# Editing an antibody against Immunity protein 53

The starting design is an antibody Fv that sits across acidic and aromatic patches of Immunity protein 53, from Streptosporangiaceae.

Target: MLQDRRRDAIRMLDESDRPHLYWHGVDDDGHVWLFETVIDDGGEYWPVRHAELGSDGLARRYSWSHLEDEHGFLAEGPIYPDDFGLNSLTAEEFGTLWDALSQ

Starting design: VH: QVQLQESGPGLVKPSETLSLTCAVSGHSISSNYFWGWIRQPPGRGLEWIGSIYRGGKTVTNPSLKSRATISVDTSKNQFSLKLNSVTAADTAVYYCARRRFPLPRLAYWGQGTLVTVSS VL: DIQLTQSPSFLSASVGDRVTIICRASQGGLATVAWYQQKPGKAPKLLIYASSRLQSGVPSRFSGSGSGTEFTLTISSLQPEDFATYYCQQSSKRLWTFGQGTKVEIK

Modelled complex:
Amino acid sequence: MLQDRRRDAIRMLDESDRPHLYWHGVDDDGHVWLFETVIDDGGEYWPVRHAELGSDGLARRYSWSHLEDEHGFLAEGPIYPDDFGLNSLTAEEFGTLWDALSQ
Amino acid sequence: QVQLQESGPGLVKPSETLSLTCAVSGHSISSNYFWGWIRQPPGRGLEWIGSIYRGGKTVTNPSLKSRATISVDTSKNQFSLKLNSVTAADTAVYYCARRRFPLPRLAYWGQGTLVTVSS
Amino acid sequence: DIQLTQSPSFLSASVGDRVTIICRASQGGLATVAWYQQKPGKAPKLLIYASSRLQSGVPSRFSGSGSGTEFTLTISSLQPEDFATYYCQQSSKRLWTFGQGTKVEIK
């Protein structure tokens, strides 16, 4: 029930006709973050995919079809790109980086 | 390893300003972390006061918005709380804490400092 | 504004008991909760994050679950060191919200 409902809600958001926006940033530990978000009616950004590249070189990718594993989980959002110092990406830039982080 | 330590006066008179500082060691405050203040009245629950983000942006609990100011001094690696016009209701243990972006968790807390508002 | 309500606010239990604490959010959504343990005179200690993930160094007898409006913290076999107050916490719209707490005392 609980995991299935979260998965279905994120999938419906991802598959909706709402705008998708893409972001990236680097944290203090040198950890690279990528986000694909969908904007809701209230102007908040909800992650539908995210990826991490650790300083150890290990990549982790999350989506509605892969919500969590032993290393982490899809960010539950909402996120606020301005508050986190995230930079925008085009869909093509995100897609290239996302595919490069496949395992 | 990150360590947080609260400091400031333990006693404040009513109507005056409560001032606290959180010293951060082992990490730079100018990072992509959220630095916050939480308080706990004796025998009561936890109440978030506010947070400061990268670039100096702040968010404050609406119930305290008119009275609370959070600031950062990156040269001293400290962030601070000022709470104006205090009353006995502001007597509490005050904690500083850190939340790591984008994770929804507060893994690092200061030890807390009791502030008593009394004549 | 999100409000978090814990049930029960207070419970009395014995060593070895299975304890379940419920946290209910006033509004449902995609947000998760974190759970904290606090002993008298100490800062809260993170136990569970993202509703169900165990913080490093926390014993496996602690577990969390839930989504939407209802979340649970479970202690499968209560130990003497587990007598404490437990808080749930959620972030929404940049606000940090705590539940009122659940005090677990020895029976």

All structures and binding changes here are computed predictions, not lab measurements. Binder residues carry a VH or VL prefix, unprefixed residues belong to the target, and numbering runs sequentially along each chain.

In CDR-H3, VH F101 rests against the target's W33, F35, F84 and L86. CDR-H1 meets the acidic loop at D28 and D29, while the light chain covers W46, F73 and Y80. Each round edits the parent sequence, the best design so far.

## Round 1: VH L103R

VH L103, in CDR-H3, only grazes F73. The complex bearing VH L103R is predicted to be tighter than the starting one. The arginine forms salt bridges with E52 and E76 and hydrogen bonds to the F73 backbone, probably exploiting charges that leucine cannot. The edit is kept.

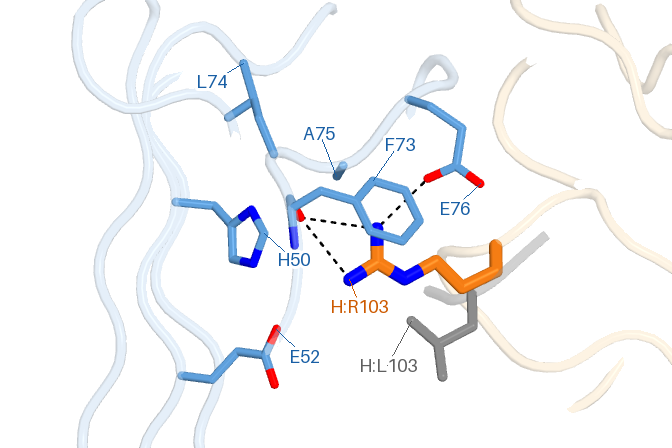
VH L103R near E52, F73 and E76, with the old side chain gray, the new one orange and target residues blue. Each close-up shows one of several predicted models, with close polar atoms joined by dashes; some don't hold up in repeat predictions, and the text doesn't count them.

## Round 2: VL R53M

In the parent sequence, VL R53 of CDR-L2 pairs with E68 and leans on F73. The binder bearing VL R53M is predicted to stick less well. Methionine makes no lasting contact, suggesting that this spot needs a polar partner for E68.

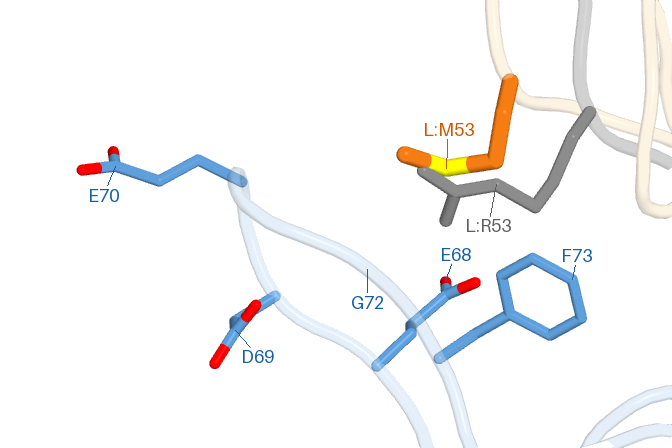
VL R53M near E68 and F73.

## Round 3: VL A31G

VL A31, in CDR-L1, brushes W46 and E76. If glycine replaces it, binding is expected to improve greatly. Glycine itself hardly touches W46, but the VL L30 backbone now hydrogen bonds to R6 and VL S92 meets W46, while VL K93 loses backbone bonds. Removing the methyl group may let the loop settle differently. The edit is kept.

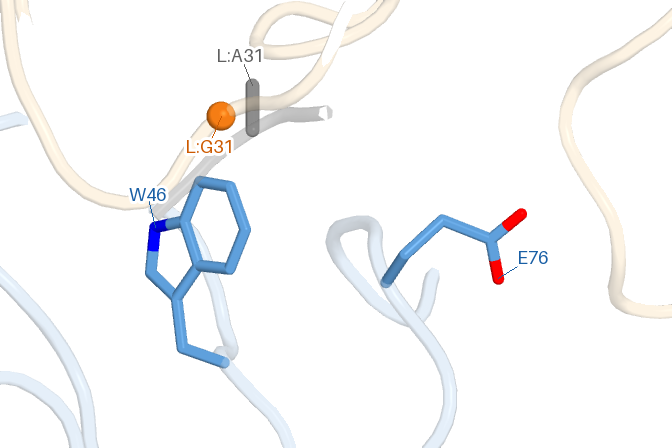
VL A31G near W46 and E76.

## Round 4: VH R105G + VL R94K

VH R105, in CDR-H3, forms a salt bridge with E76, while VL R94, in CDR-L3, lies against Y80 and pairs with D83. With glycine and lysine in their places, the modelled complex is far looser. Lysine preserves its predecessor's contacts, but glycine makes none, and VH R103 also lets go of E76. Lost pairing with E76 is a plausible cause, though neither edit is tested alone.

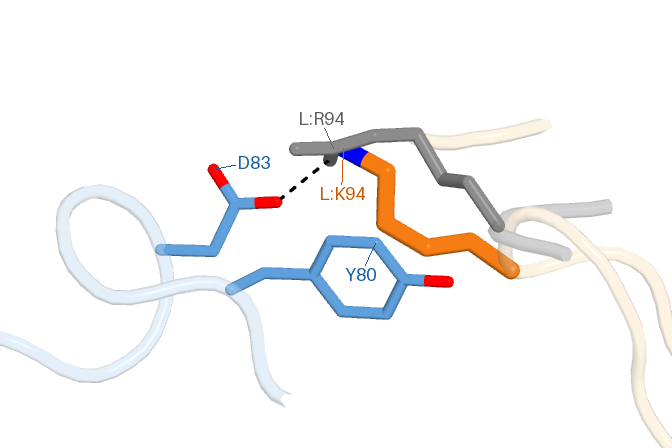
VL R94K near Y80 and D83.

## Round 5: VH F34R + VL S91V

VH F34, in CDR-H1, touches F84, and VL S91, in CDR-L3, skims P78. The binder bearing both edits is predicted to stick about as well as the parent sequence. Arginine still lies against F84 and valine stays peripheral, which may explain the tie. Neither is kept.

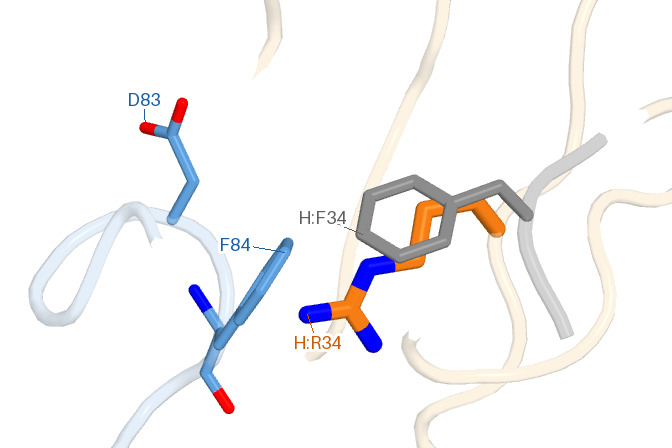
VH F34R near D83 and F84.

## Round 6: VH N32G + VH Y33M

In CDR-H1, VH N32 now hydrogen bonds to D27, and VH Y33 has no stable partner. If both edits are introduced, predicted binding improves. Methionine reaches F84 and bonds through its backbone to D28, which also gains a salt bridge from VH R98. A more flexible loop may fit better here, but the credit belongs to the pair, and both are kept.

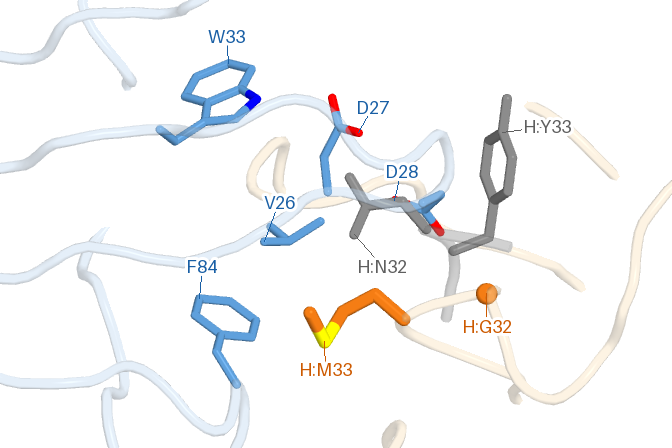
VH N32G + VH Y33M near D27, D28 and F84.

## Round 7: VH K57H

VH K57, in CDR-H2, forms a salt bridge with D83. The complex bearing histidine is predicted to be about as tight as before. The ring rests against D82 and D83, so this salt bridge seems replaceable. The parent sequence stands.

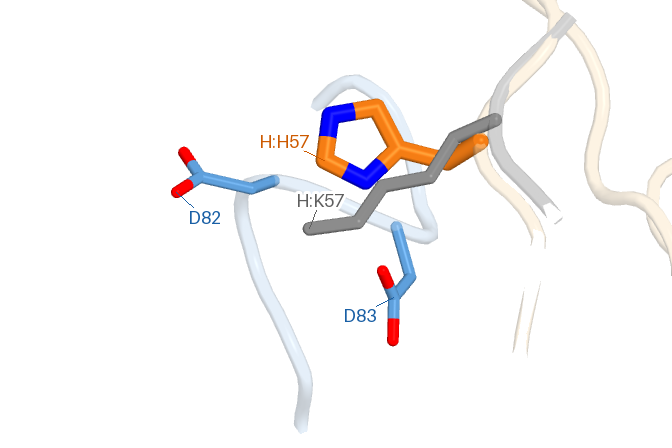
VH K57H near D82 and D83.

## Round 8: VH R54Y + VH F101M

VH R54, in CDR-H2, bonds to the backbone of V26 and D27, while VH F101 nestles among D27, W33, F35, F84 and L86. The edited binder is predicted to stick far worse. Tyrosine shifts toward F84 and G85, and methionine retains only W33 and F84. Poorer filling of the hydrophobic patch probably contributes, though either edit could be costly.

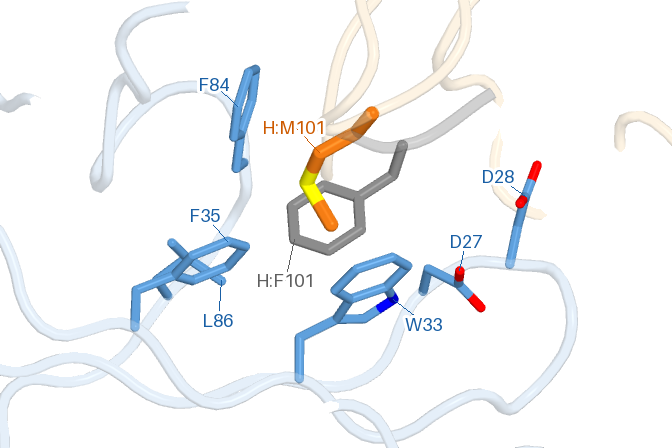
VH F101M near W33, F35, F84 and L86.

## Round 9: VL G31N + VL R94Y

VL G31 lightly touches W46, and VL R94 holds Y80 and D83. If asparagine and tyrosine replace them, binding is expected to weaken sharply. Asparagine presses on W46, while tyrosine trades the D83 salt bridge for a hydrogen bond. Lost charge, lost loop flexibility or both could be responsible.

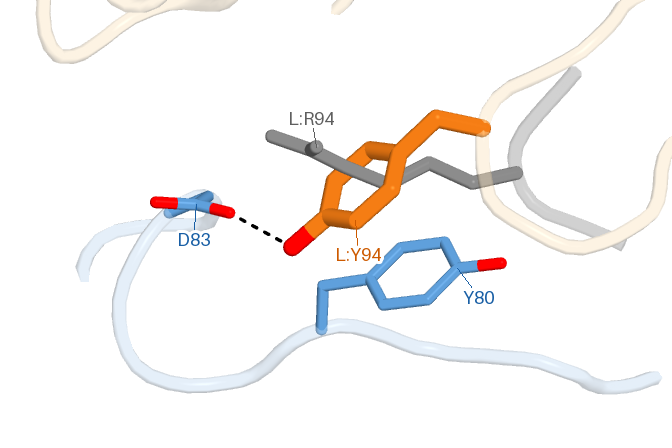
VL R94Y near Y80 and D83.

## Round 10: VL R94F

VL R94, the partner of Y80 and D83, now becomes phenylalanine. The computed complex is far looser than with the parent sequence. The ring touches both residues, but the salt bridge and the backbone bond to Y80 are gone. Packing alone apparently cannot replace them.

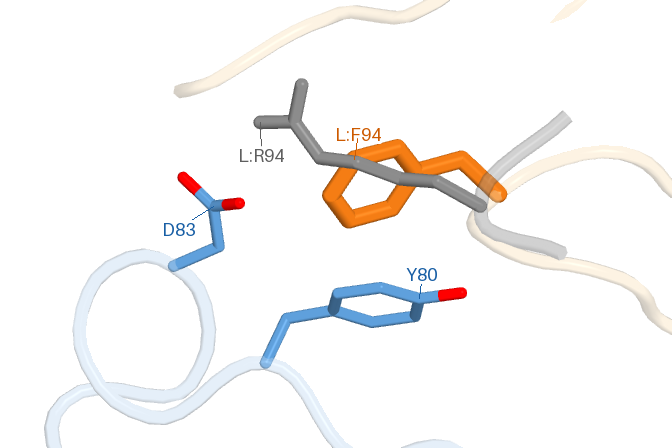
VL R94F near Y80 and D83.

## Round 11: VH R54K

VH R54 hydrogen bonds to the backbone of V26 and D27. The binder bearing lysine is predicted to stick about equally well. Lysine gives up those bonds and merely brushes D83, suggesting that they add little. The edit is not kept.

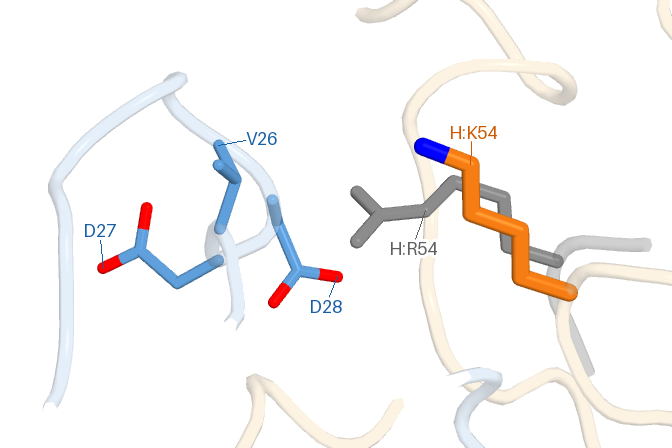
VH R54K with V26, D27 and D28.

## Round 12: VL R94Y

Tyrosine again replaces VL R94 beside Y80 and D83, this time alone. With this edit, predicted binding weakens greatly. Tyrosine hydrogen bonds to D83, and VH F101 slips off W33 and L86. This edit is damaging even without VL G31N, probably because D83 favors a positive partner here.

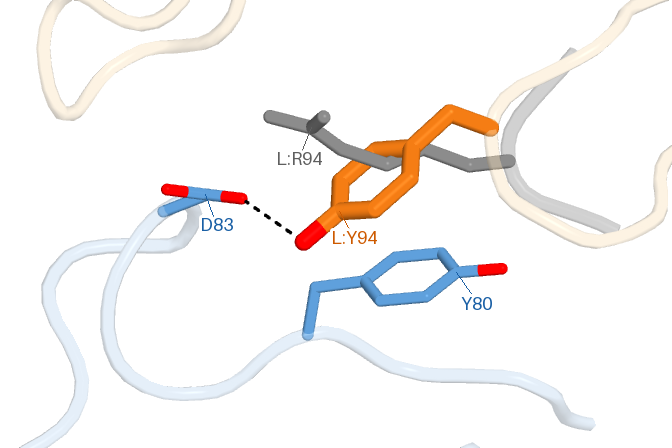
VL R94Y beside Y80 and D83.

## Round 13: VL L30N + VL R53Q

VL L30, in CDR-L1, lies against A9, I10 and W46, and VL R53 pairs with E68. The complex bearing both edits is predicted to be far looser. Asparagine keeps W46 but loses the helix carrying R6, A9 and I10, and glutamine offers E68 only a neutral hydrogen bond. Both losses may matter.

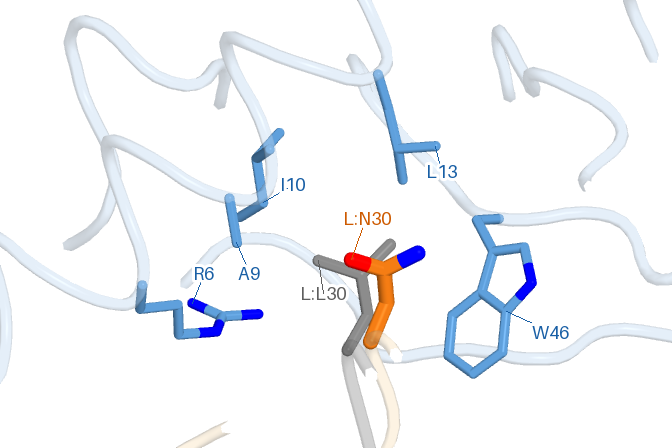
VL L30N with R6, A9, I10 and W46.

## Round 14: VL S51L

VL S51, in CDR-L2, has no consistent contact with the target. The binder bearing leucine is predicted to stick worse. Leucine scarcely reaches R6, and its own contacts do not explain the decline, although elsewhere VH R105 loses its salt bridge with E76.

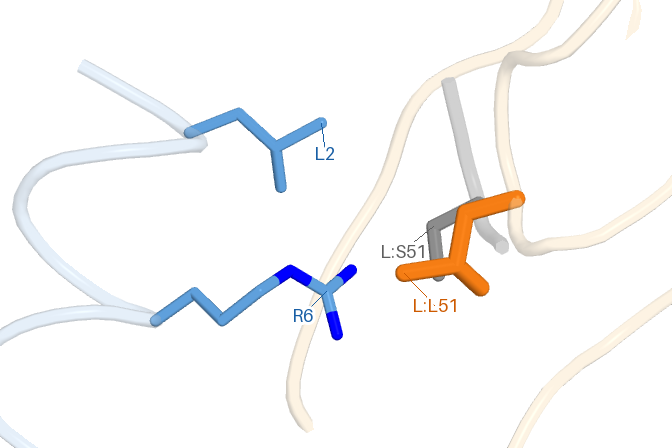
VL S51L with L2 and R6.

## Round 15: VH F101L

VH F101 spans the hydrophobic patch of W33, F35, F84 and L86. If leucine is introduced, binding is expected to weaken. It reaches only F84, suggesting that the patch needs the breadth of an aromatic ring.

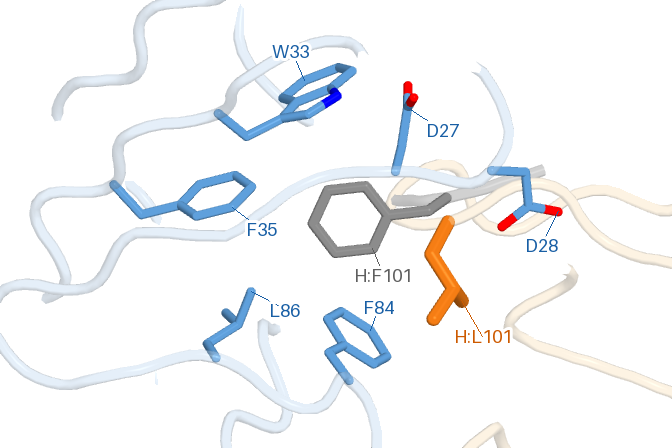
VH F101L with W33, F35, F84 and L86.

## Round 16: VH R103E + VH R105Y

Both CDR-H3 arginines pair with E76, and VH R103 also pairs with E52. With glutamate and tyrosine, the modelled complex is looser. The salt bridges vanish, tyrosine finds no steady partner, and glutamate sits near the like-charged E76. Charge mismatch is a likely cause, though the edits' effects cannot be separated.

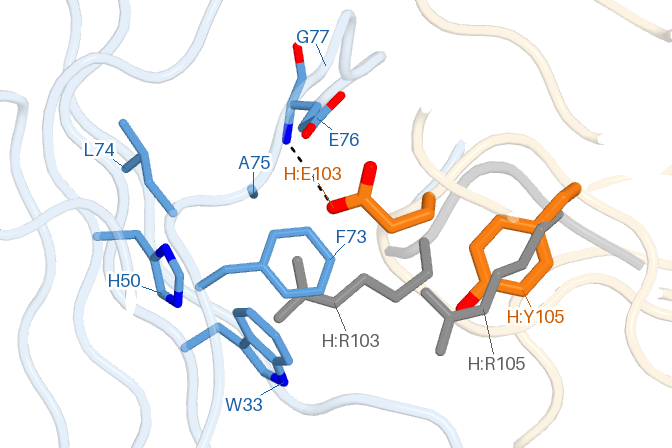
VH R103E + VH R105Y with F73 and E76.

## What this target wants

The best design comes from round 6 and carries VH N32G + VH Y33M + VH L103R + VL A31G. It is predicted to bind far better than the start, with a confidently modelled interface.

Final design: VH: QVQLQESGPGLVKPSETLSLTCAVSGHSISSGMFWGWIRQPPGRGLEWIGSIYRGGKTVTNPSLKSRATISVDTSKNQFSLKLNSVTAADTAVYYCARRRFPRPRLAYWGQGTLVTVSS VL: DIQLTQSPSFLSASVGDRVTIICRASQGGLGTVAWYQQKPGKAPKLLIYASSRLQSGVPSRFSGSGSGTEFTLTISSLQPEDFATYYCQQSSKRLWTFGQGTKVEIK

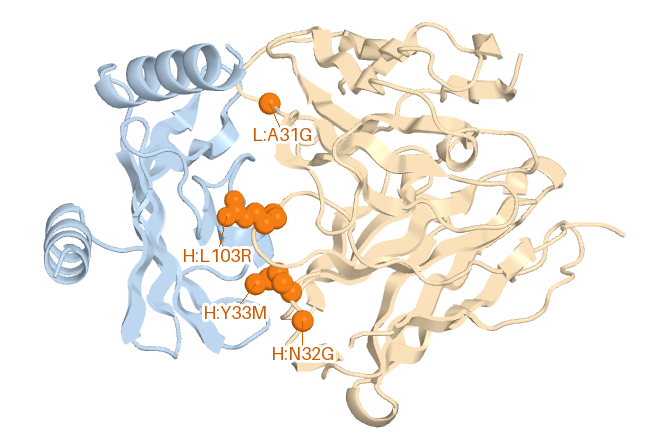
The final complex, with the target pale blue, the binder pale orange and side chains changed from the start as orange spheres.

The predictions favor an aromatic anchor surrounded by well-placed positive charges. Phenylalanine at VH 101 covers the hydrophobic patch, arginines at VH 103 and VH 105 serve the E52 and E76 cluster, VL R94 meets D83, and VL R53 meets E68. VH R54 and VH K57 appear more replaceable.

They also favor glycine at VL 31, the combination of VH G32 and VH M33, and probably a hydrophobic side chain at VL 30 against the target's helix. They argue against aromatics at VL 94, methionine at VL 53, leucine at VL 51, a smaller anchor at VH 101, and removing or reversing the positive charge facing E76.